# Fitting a minibinder to a Sel1 repeat protein

The surface this binder covers is built from helices and loops of a Sel1 repeat family protein from Zarconia navalis LEGE 11467. It includes a nonpolar patch of alanine, cysteine, proline and phenylalanine, a helix end with accessible backbone, and a region of tyrosines and acidic side chains.

Target sequence: MSSILTTAQTAYDNGNYDRALQLLLPLAEAGHAEAQCLVGSIYHLGLGSIEPNEPEAEKWYTFASDRGHGLASNNLAALIGSSDRERAKALCQLAIAQGFRHAPNSF

Starting minibinder, 73 residues: LKKIFKKFDSEPTRIALIMAREDAKRMIKAGRSDEEVKELFIRVMRREKDVKEEEIEESKELFLEEVKEEIKQ

Predicted structure:
């Protein structure tokens, strides 16, 4: 039997974003960094029936980044983008330190 | 993503491309269609201030091809 997180990840991967969000939100609230990253992505890109919501995306990515989630740090950098280049650069370096080897090494 | 990075050389856009690549890899591994992967690319790139719609359309096939190549390696 798959874990609730695994079920949610499968729903996300298959494009069932509304189902994924339903399963992910309680996990994200409980502090699961992978769930926090995926919830952030749903709000960042407005996936499924969800409209883009940058404040929500930033919140969830930040929680995941603070828990050591490298992809979340990268995605937070993508979210803030050109509006704060120094912070985005720092987040890319943080992503690398957190094990996300595909983040940009420098600007 | 070598060719894509040459085409989109601003730092914020490259960071966004890396995000798109990671989601695209998940989609391809889950068996989602080429069109869905290209739509993800379009959705991500439309949020980038320095990227024009024309550039996105010109590049969506290249993005898909390069992500598929990365999965093979």
């Amino acid at each position: 039997m798959s874990s609730i997180l695994t079920t949610a990840q499968t729903a996300y991967d298959n494009g069932n974003y509304d189902r994924a969000l339903q399963l992910l939100l309680p996990l994200a609230e409980a502090g699961h960094a992978e769930a926090q990253c995926l919830v952030g992505s749903i709000y960042h890109l407005g996936l499924g029936s969800i409209e883009p919501n940058e404040p929500e995306a930033e919140k969830w990515y930040t929680f995941a980044s603070d828990r050591g989630h490298g992809l979340a740090s990268n995605n937070l950098a993508a979210l803030i983008g050109s509006s704060d280049r120094e912070r985005a650069k720092a987040l890319c370096q943080l992503a690398i330190a957190q094990g996300f080897r595909h983040a940009p090494n420098s600007f | 993503l070598k060719k894509i990075f040459k085409k989109f050389d601003s730092e914020p856009t490259r960071i966004a491309l890396i995000m798109a690549r990671e989601d695209a890899k998940r989609m391809i591994k889950a068996g989602r269609s080429d069109e869905e992967v290209k739509e993800l690319f379009i959705r991500v790139m439309r949020r980038e201030k320095d990227v024009k719609e024309e550039e996105i359309e010109e590049s969506k096939e290249l993005f898909l091809e390069e992500v598929k190549e990365e999965i093979k390696q």

All structures and binding changes here are computed predictions, not laboratory observations.

The binder meets the target with helix 2, helix 3 and the loop between them. Each design makes two mutations in the baseline, meaning the best binder so far.

## The start of helix 2 and the nonpolar patch

What is your verdict on glutamate 11 to aspartate with isoleucine 15 to leucine: tighter, looser or the same binding?

Result: About the same, by prediction. The shorter Asp11 loses touch with target Phe107. Leu15 stays against target Ala77, Ala78 and Cys92 and adds a hydrogen bond from its backbone to Asn74, but gives up Pro104 and Phe107. Gains and losses may cancel, and the starting design remains the baseline.

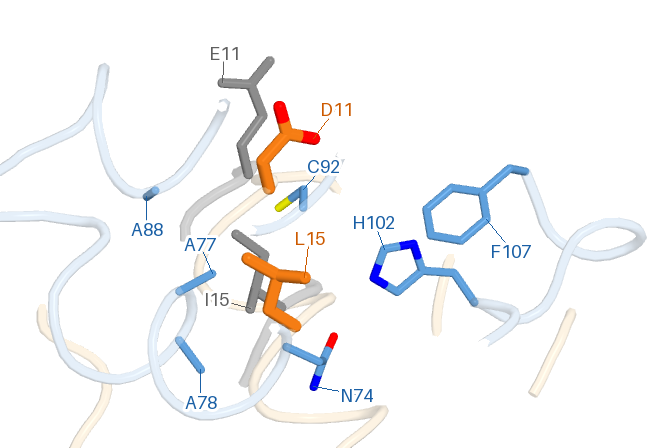
Isoleucine 15 to leucine and glutamate 11 to aspartate, with old side chains gray, new ones orange, and target residues including Asn74, Ala77 and Phe107 blue. In every panel, a dashed line is a polar contact in that particular model; only those that persist from model to model count as bonds in the text.

How does proline 12 to valine, together with isoleucine 15 to leucine, alter the interaction?

Result: The predicted interaction is enhanced. Leu15 again bonds through its backbone to target Asn74, this time keeping Pro104 and Phe107 as well. Val12 touches target Gly81 but no longer Ser82, and binder Ile18 gains contact with target Asn74. Leucine's fit seems to depend on its neighbours, so neither mutation earns the credit alone. Both enter the baseline.

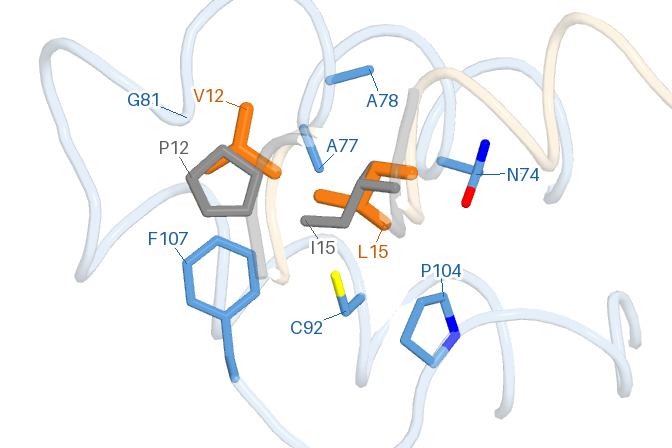
Isoleucine 15 to leucine and proline 12 to valine, with target Asn74, Gly81, Pro104 and Phe107.

## Helix 3, the loop and the face of helix 2

How does a design with valine 44 to methionine and arginine 47 to alanine compare with the baseline?

Result: It is predicted to underperform by a wide margin. On helix 3, Arg47 forms a salt bridge with target Glu54 and a hydrogen bond to the backbone of His44. Alanine can do neither and makes no lasting contact, while Met44 rests against target Leu45 as valine does. Losing the arginine is the likelier cause, and the baseline stands.

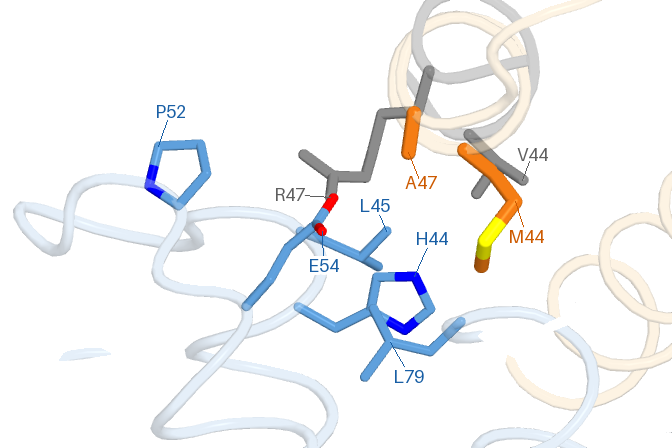
Arginine 47 to alanine and valine 44 to methionine, with target His44, Leu45 and Glu54.

Is binding tighter, looser or the same with arginine 21 to glutamate and arginine 32 to glutamine?

Result: Looser, in the model. Glu21 on helix 2 loses the arginine's contact with target His102. In the loop, Gln32 preserves the hydrogen bond to the backbone of target Asp13 but not the one to Tyr17, perhaps for lack of reach. Neither mutation is kept.

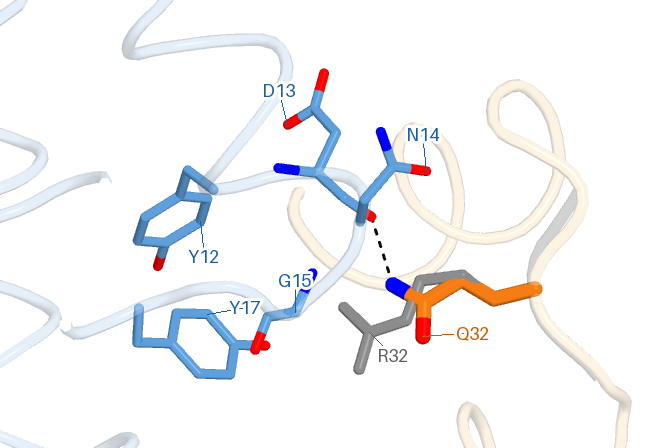
Arginine 32 to glutamine, with target Asp13, Asn14 and Tyr17.

What do glutamate 11 to histidine and glutamate 22 to leucine do to the interaction?

Result: The computed interaction is diminished. His11 adds target Ser106 to its contact with Phe107, while Leu22, midway along helix 2, keeps target Phe100 and trades Leu71 for His102. Nearby, binder Arg26 loses its salt bridge to target Glu34 and its contact with Tyr12. That indirect cost may outweigh the gains, and the baseline is unchanged.

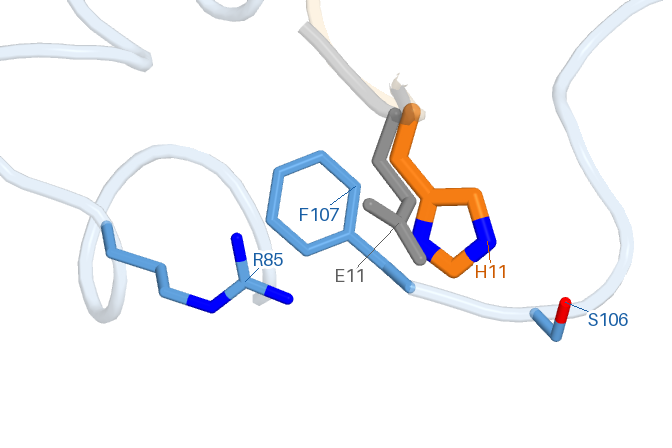
Glutamate 11 to histidine, with target Arg85, Ser106 and Phe107.

How does the binder fare with glutamate 22 to serine and arginine 43 to glutamate?

Result: It is expected to fall far below the baseline. Arg43 on helix 3 hydrogen bonds to the backbone of target Leu45 and Gly46. Glutamate cannot donate such bonds to carbonyl oxygens, and Glu43 disengages. The small Ser22 still meets target Leu71 but not Phe100. Either loss could matter, and both mutations are dropped.

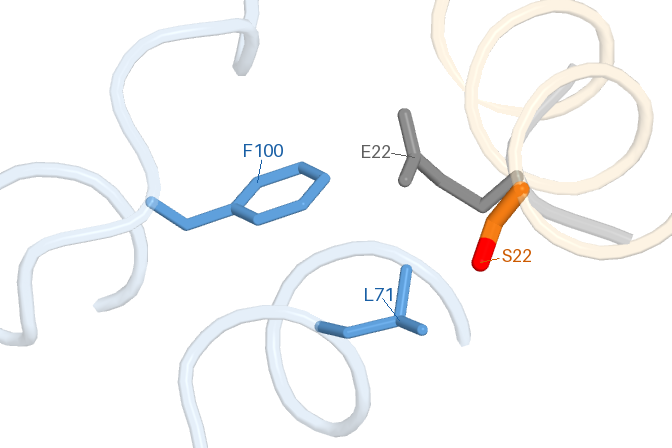
Glutamate 22 to serine, with target Leu71 and Phe100.

Would you call binding tighter, looser or the same after arginine 26 to tyrosine and alanine 30 to tyrosine?

Result: Much looser, by prediction. Late in helix 2, Arg26 lies against target Tyr12 and pairs its positive charge with Asp13 and Glu34. Neutral Tyr26 merely touches target Asp13, and the bulky Tyr30 finds no partner beyond that same residue. Aromatic rings appear a poor exchange for charge here, so the baseline holds.

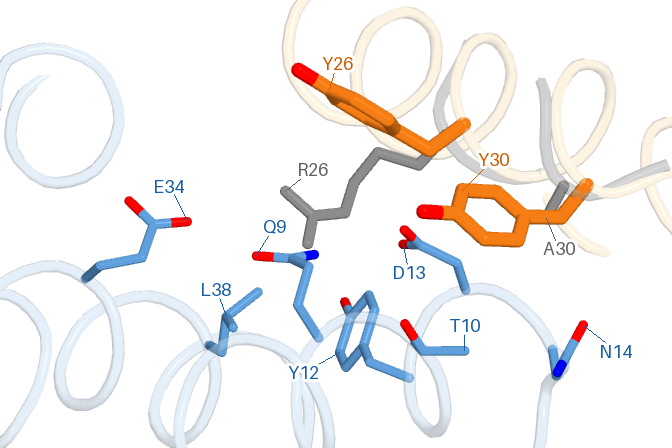
Arginine 26 to tyrosine and alanine 30 to tyrosine, with target Tyr12, Asp13 and Glu34.

How is the interaction altered by arginine 32 to proline and arginine 47 to lysine?

Result: It is diminished in the model. Pro32 sits against target Asp13 and Asn14 but has no donor for the arginine's hydrogen bonds. Lys47 retains the bonds to target His44 and Glu54, though it loses contact with Leu45. Binder Arg26 also parts from target Tyr12 and Glu34, so the cost may be spread over several sites. Neither mutation carries forward.

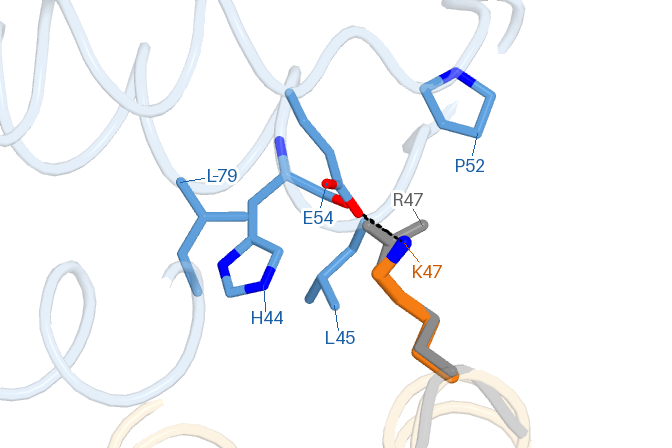
Arginine 47 to lysine, with target His44, Leu45 and Glu54.

Where do isoleucine 18 to tyrosine and arginine 43 to tyrosine leave the binder relative to the baseline?

Result: Far behind, as computed. On helix 2, Tyr18 keeps target Phe100 and Ala103 and gains His102, but loses Asn74 and Pro104. Tyr43 reproduces the arginine's backbone hydrogen bonds. A poorly fitting ring at position 18 or the missing charge at 43 could contribute, but the contacts do not explain so large a drop. The baseline stays.

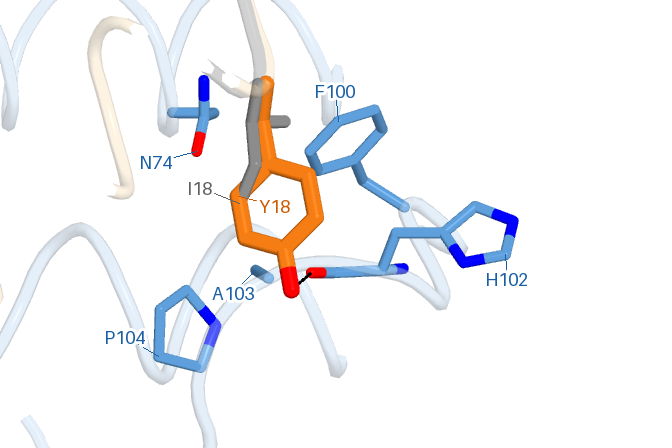
Isoleucine 18 to tyrosine, with target Asn74, Phe100, His102 and Pro104.

## Along helix 2

What is your verdict on glutamate 11 to proline with aspartate 23 to isoleucine: tighter, looser or the same?

Result: Tighter, by prediction. Pro11 keeps the contact with target Phe107, and its rigid ring may suit the start of a helix. Ile23 gives up the aspartate's hydrogen bond to target Tyr12 and only grazes Tyr12, Ser41 and Leu45. Around it, however, binder Met19 now reaches target Leu45, and binder Arg26 reaches target Leu38. Removing a charge near these leucines may let the surfaces settle together, although neither mutation is tested alone. Both join the baseline.

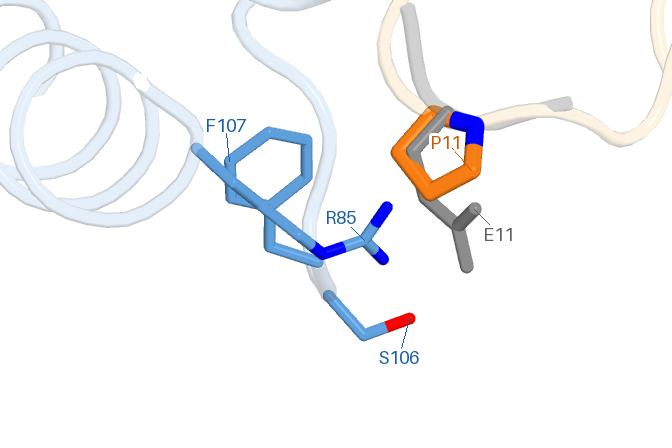
Glutamate 11 to proline, with target Arg85, Ser106 and Phe107.

How do glutamate 22 to threonine and arginine 26 to tyrosine change the interaction?

Result: The predicted interaction is greatly diminished. Tyr26 lacks the salt bridges to target Asp13 and Glu34 and the contacts with Tyr12 and Leu38. Thr22 loses target Phe100, and binder Arg32 no longer bonds to target Tyr17. The pattern suggests that this stretch needs both reach and charge. The design is set aside.

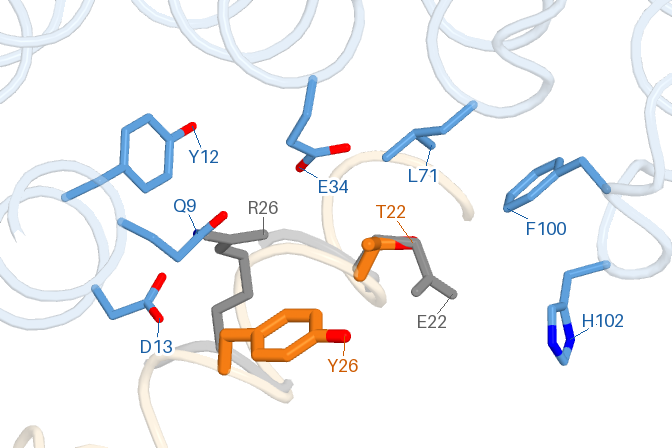
Arginine 26 to tyrosine and glutamate 22 to threonine, with target Asp13, Glu34, Leu71 and Phe100.

How does arginine 21 to lysine with arginine 26 to valine measure up to the baseline?

Result: It probably underperforms, according to the model. Lys21 keeps its charge but only brushes target His102. Val26 touches target Asp13 without any salt bridge and loses Tyr12 and Leu38. The drop is smaller than in the designs with Tyr26, a difference the contacts leave unexplained. Neither mutation is retained.

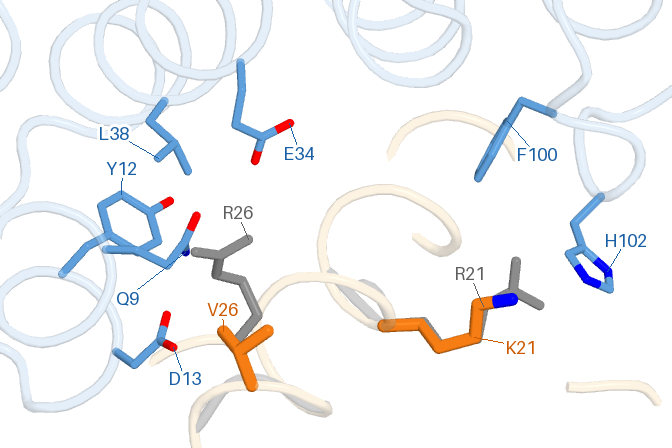
Arginine 26 to valine and arginine 21 to lysine, with target Asp13, Glu34, Leu38 and His102.

Do arginine 14 to tryptophan and leucine 15 to serine make binding tighter, looser or the same?

Result: Looser, as modelled. Binder position 14 stays at the fringe with either side chain. Ser15 adds a side-chain hydrogen bond to target Asn74 and still meets Ala78, but loses Ala77, Cys92, Pro104 and Phe107. The new bond apparently cannot repay the lost nonpolar contact, and the baseline stands.

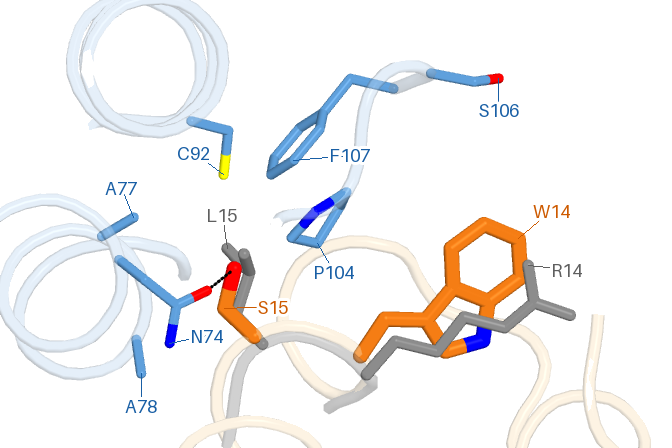
Leucine 15 to serine and arginine 14 to tryptophan, with target Asn74, Cys92, Pro104 and Phe107.

## Helix 2 and its flanking loop

What happens to the interaction with glutamate 22 to alanine and arginine 32 to aspartate?

Result: It is predicted to be greatly diminished. The model cannot place this binder reliably, so its new contacts are unknown. In the baseline, Glu22 lies against target Leu71 and Phe100, and Arg32 bonds to target Asp13 and Tyr17. Alanine offers less surface, and an aspartate might be repelled by target Asp13, but both ideas are inferences. The mutations are discarded.

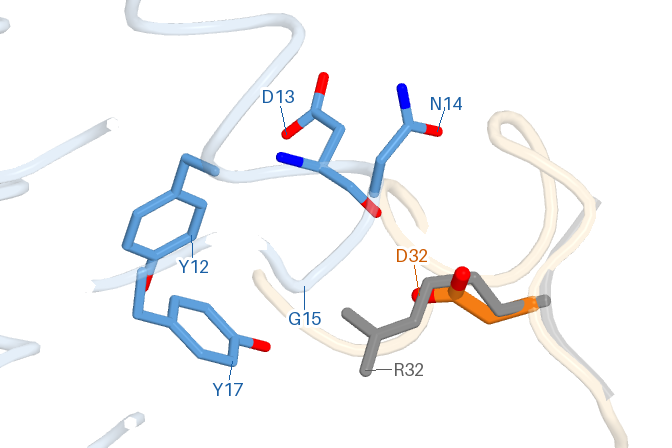
Arginine 32 to aspartate, overlaid on the baseline's pose, with target Asp13, Asn14 and Tyr17.

How would you rate isoleucine 23 to valine plus arginine 26 to asparagine against the baseline?

Result: The design is expected to underperform heavily. Val23, like the isoleucine, makes only glancing contact. Asn26 is polar but short and neutral, touching target Asp13 while losing the salt bridges and the contacts with Tyr12 and Leu38. Polarity alone seems not to replace arginine, and the baseline is unchanged.

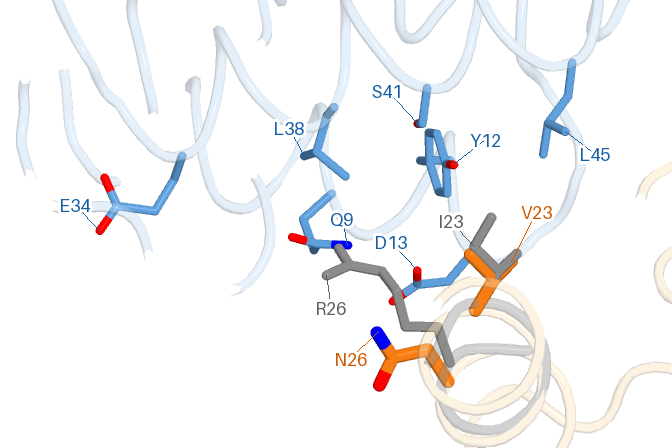
Arginine 26 to asparagine and isoleucine 23 to valine, with target Tyr12, Asp13, Glu34 and Leu38.

Tighter, looser or the same: what follows from leucine 15 to glycine and lysine 49 to arginine?

Result: Looser predicted binding. Gly15 keeps its backbone hydrogen bond to target Asn74 but has no side chain to cover the nonpolar patch, and glycine also tends to destabilize helices. In the loop after helix 3, Lys49 only skims target Ser82, and Arg49 finds no stable partner. Position 15 is the likelier cause, and neither mutation is kept.

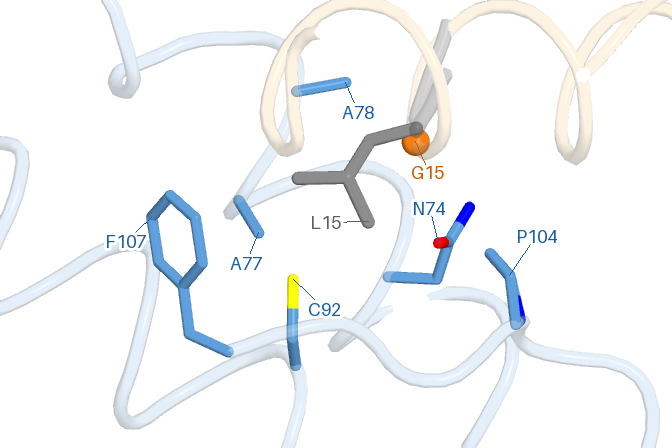
Leucine 15 to glycine, with target Asn74, Ala77, Ala78 and Cys92.

How do alanine 16 to aspartate and arginine 26 to tyrosine affect the interaction?

Result: The computed interaction is sharply diminished. Asp16, like the alanine, hardly meets target Ala78, while Tyr26 again forfeits the salt bridges to target Asp13 and Glu34. Hydrogen bonds from binder Leu15 to target Asn74 and from binder Arg32 to target Tyr17 also disappear, suggesting a wider disturbance. The baseline stays as it is.

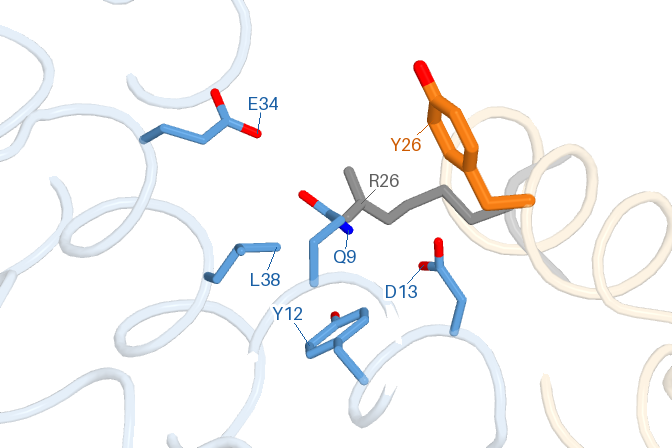
Arginine 26 to tyrosine, with target Tyr12, Asp13, Glu34 and Leu38.

## The whole interface

The best design combines proline 12 to valine and isoleucine 15 to leucine with glutamate 11 to proline and aspartate 23 to isoleucine. It is predicted to be far better than the starting binder, and its interface is modelled with confidence.

Final sequence: LKKIFKKFDSPVTRLALIMAREIAKRMIKAGRSDEEVKELFIRVMRREKDVKEEEIEESKELFLEEVKEEIKQ

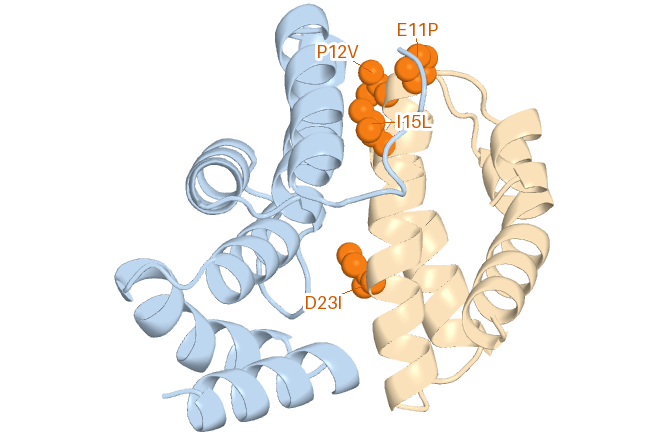
The final complex, with the target pale blue, the binder pale orange and the side chains that differ from the start as orange spheres.

What does this target want from a binder? Because the mutations come in pairs, each preference is an inference. On helix 2, the predictions favor a nonpolar stripe: Leu15 over the patch around target Ala77 and Cys92, Ile18 beside target Phe100 and Pro104, and Met19 against target His44 and Leu45. Uncharged Pro11, Val12 and Ile23 suit its margins.

Around that stripe, the predictions favor long, charged side chains. Arg26 has the most consistent support, pairing with target Asp13 and Glu34. Arg32, Arg43 and Arg47 donate hydrogen bonds to the target's backbone, with Arg47 also reaching target Glu54, while Arg21 and Glu22 cover target His102, Leu71 and Phe100.

The predictions disfavor designs that shrink binder position 15 or 22, neutralize position 26, or put an acid at 21, 32 or 43. They also give no reason to add aromatic bulk where an aliphatic side chain or an arginine already fits.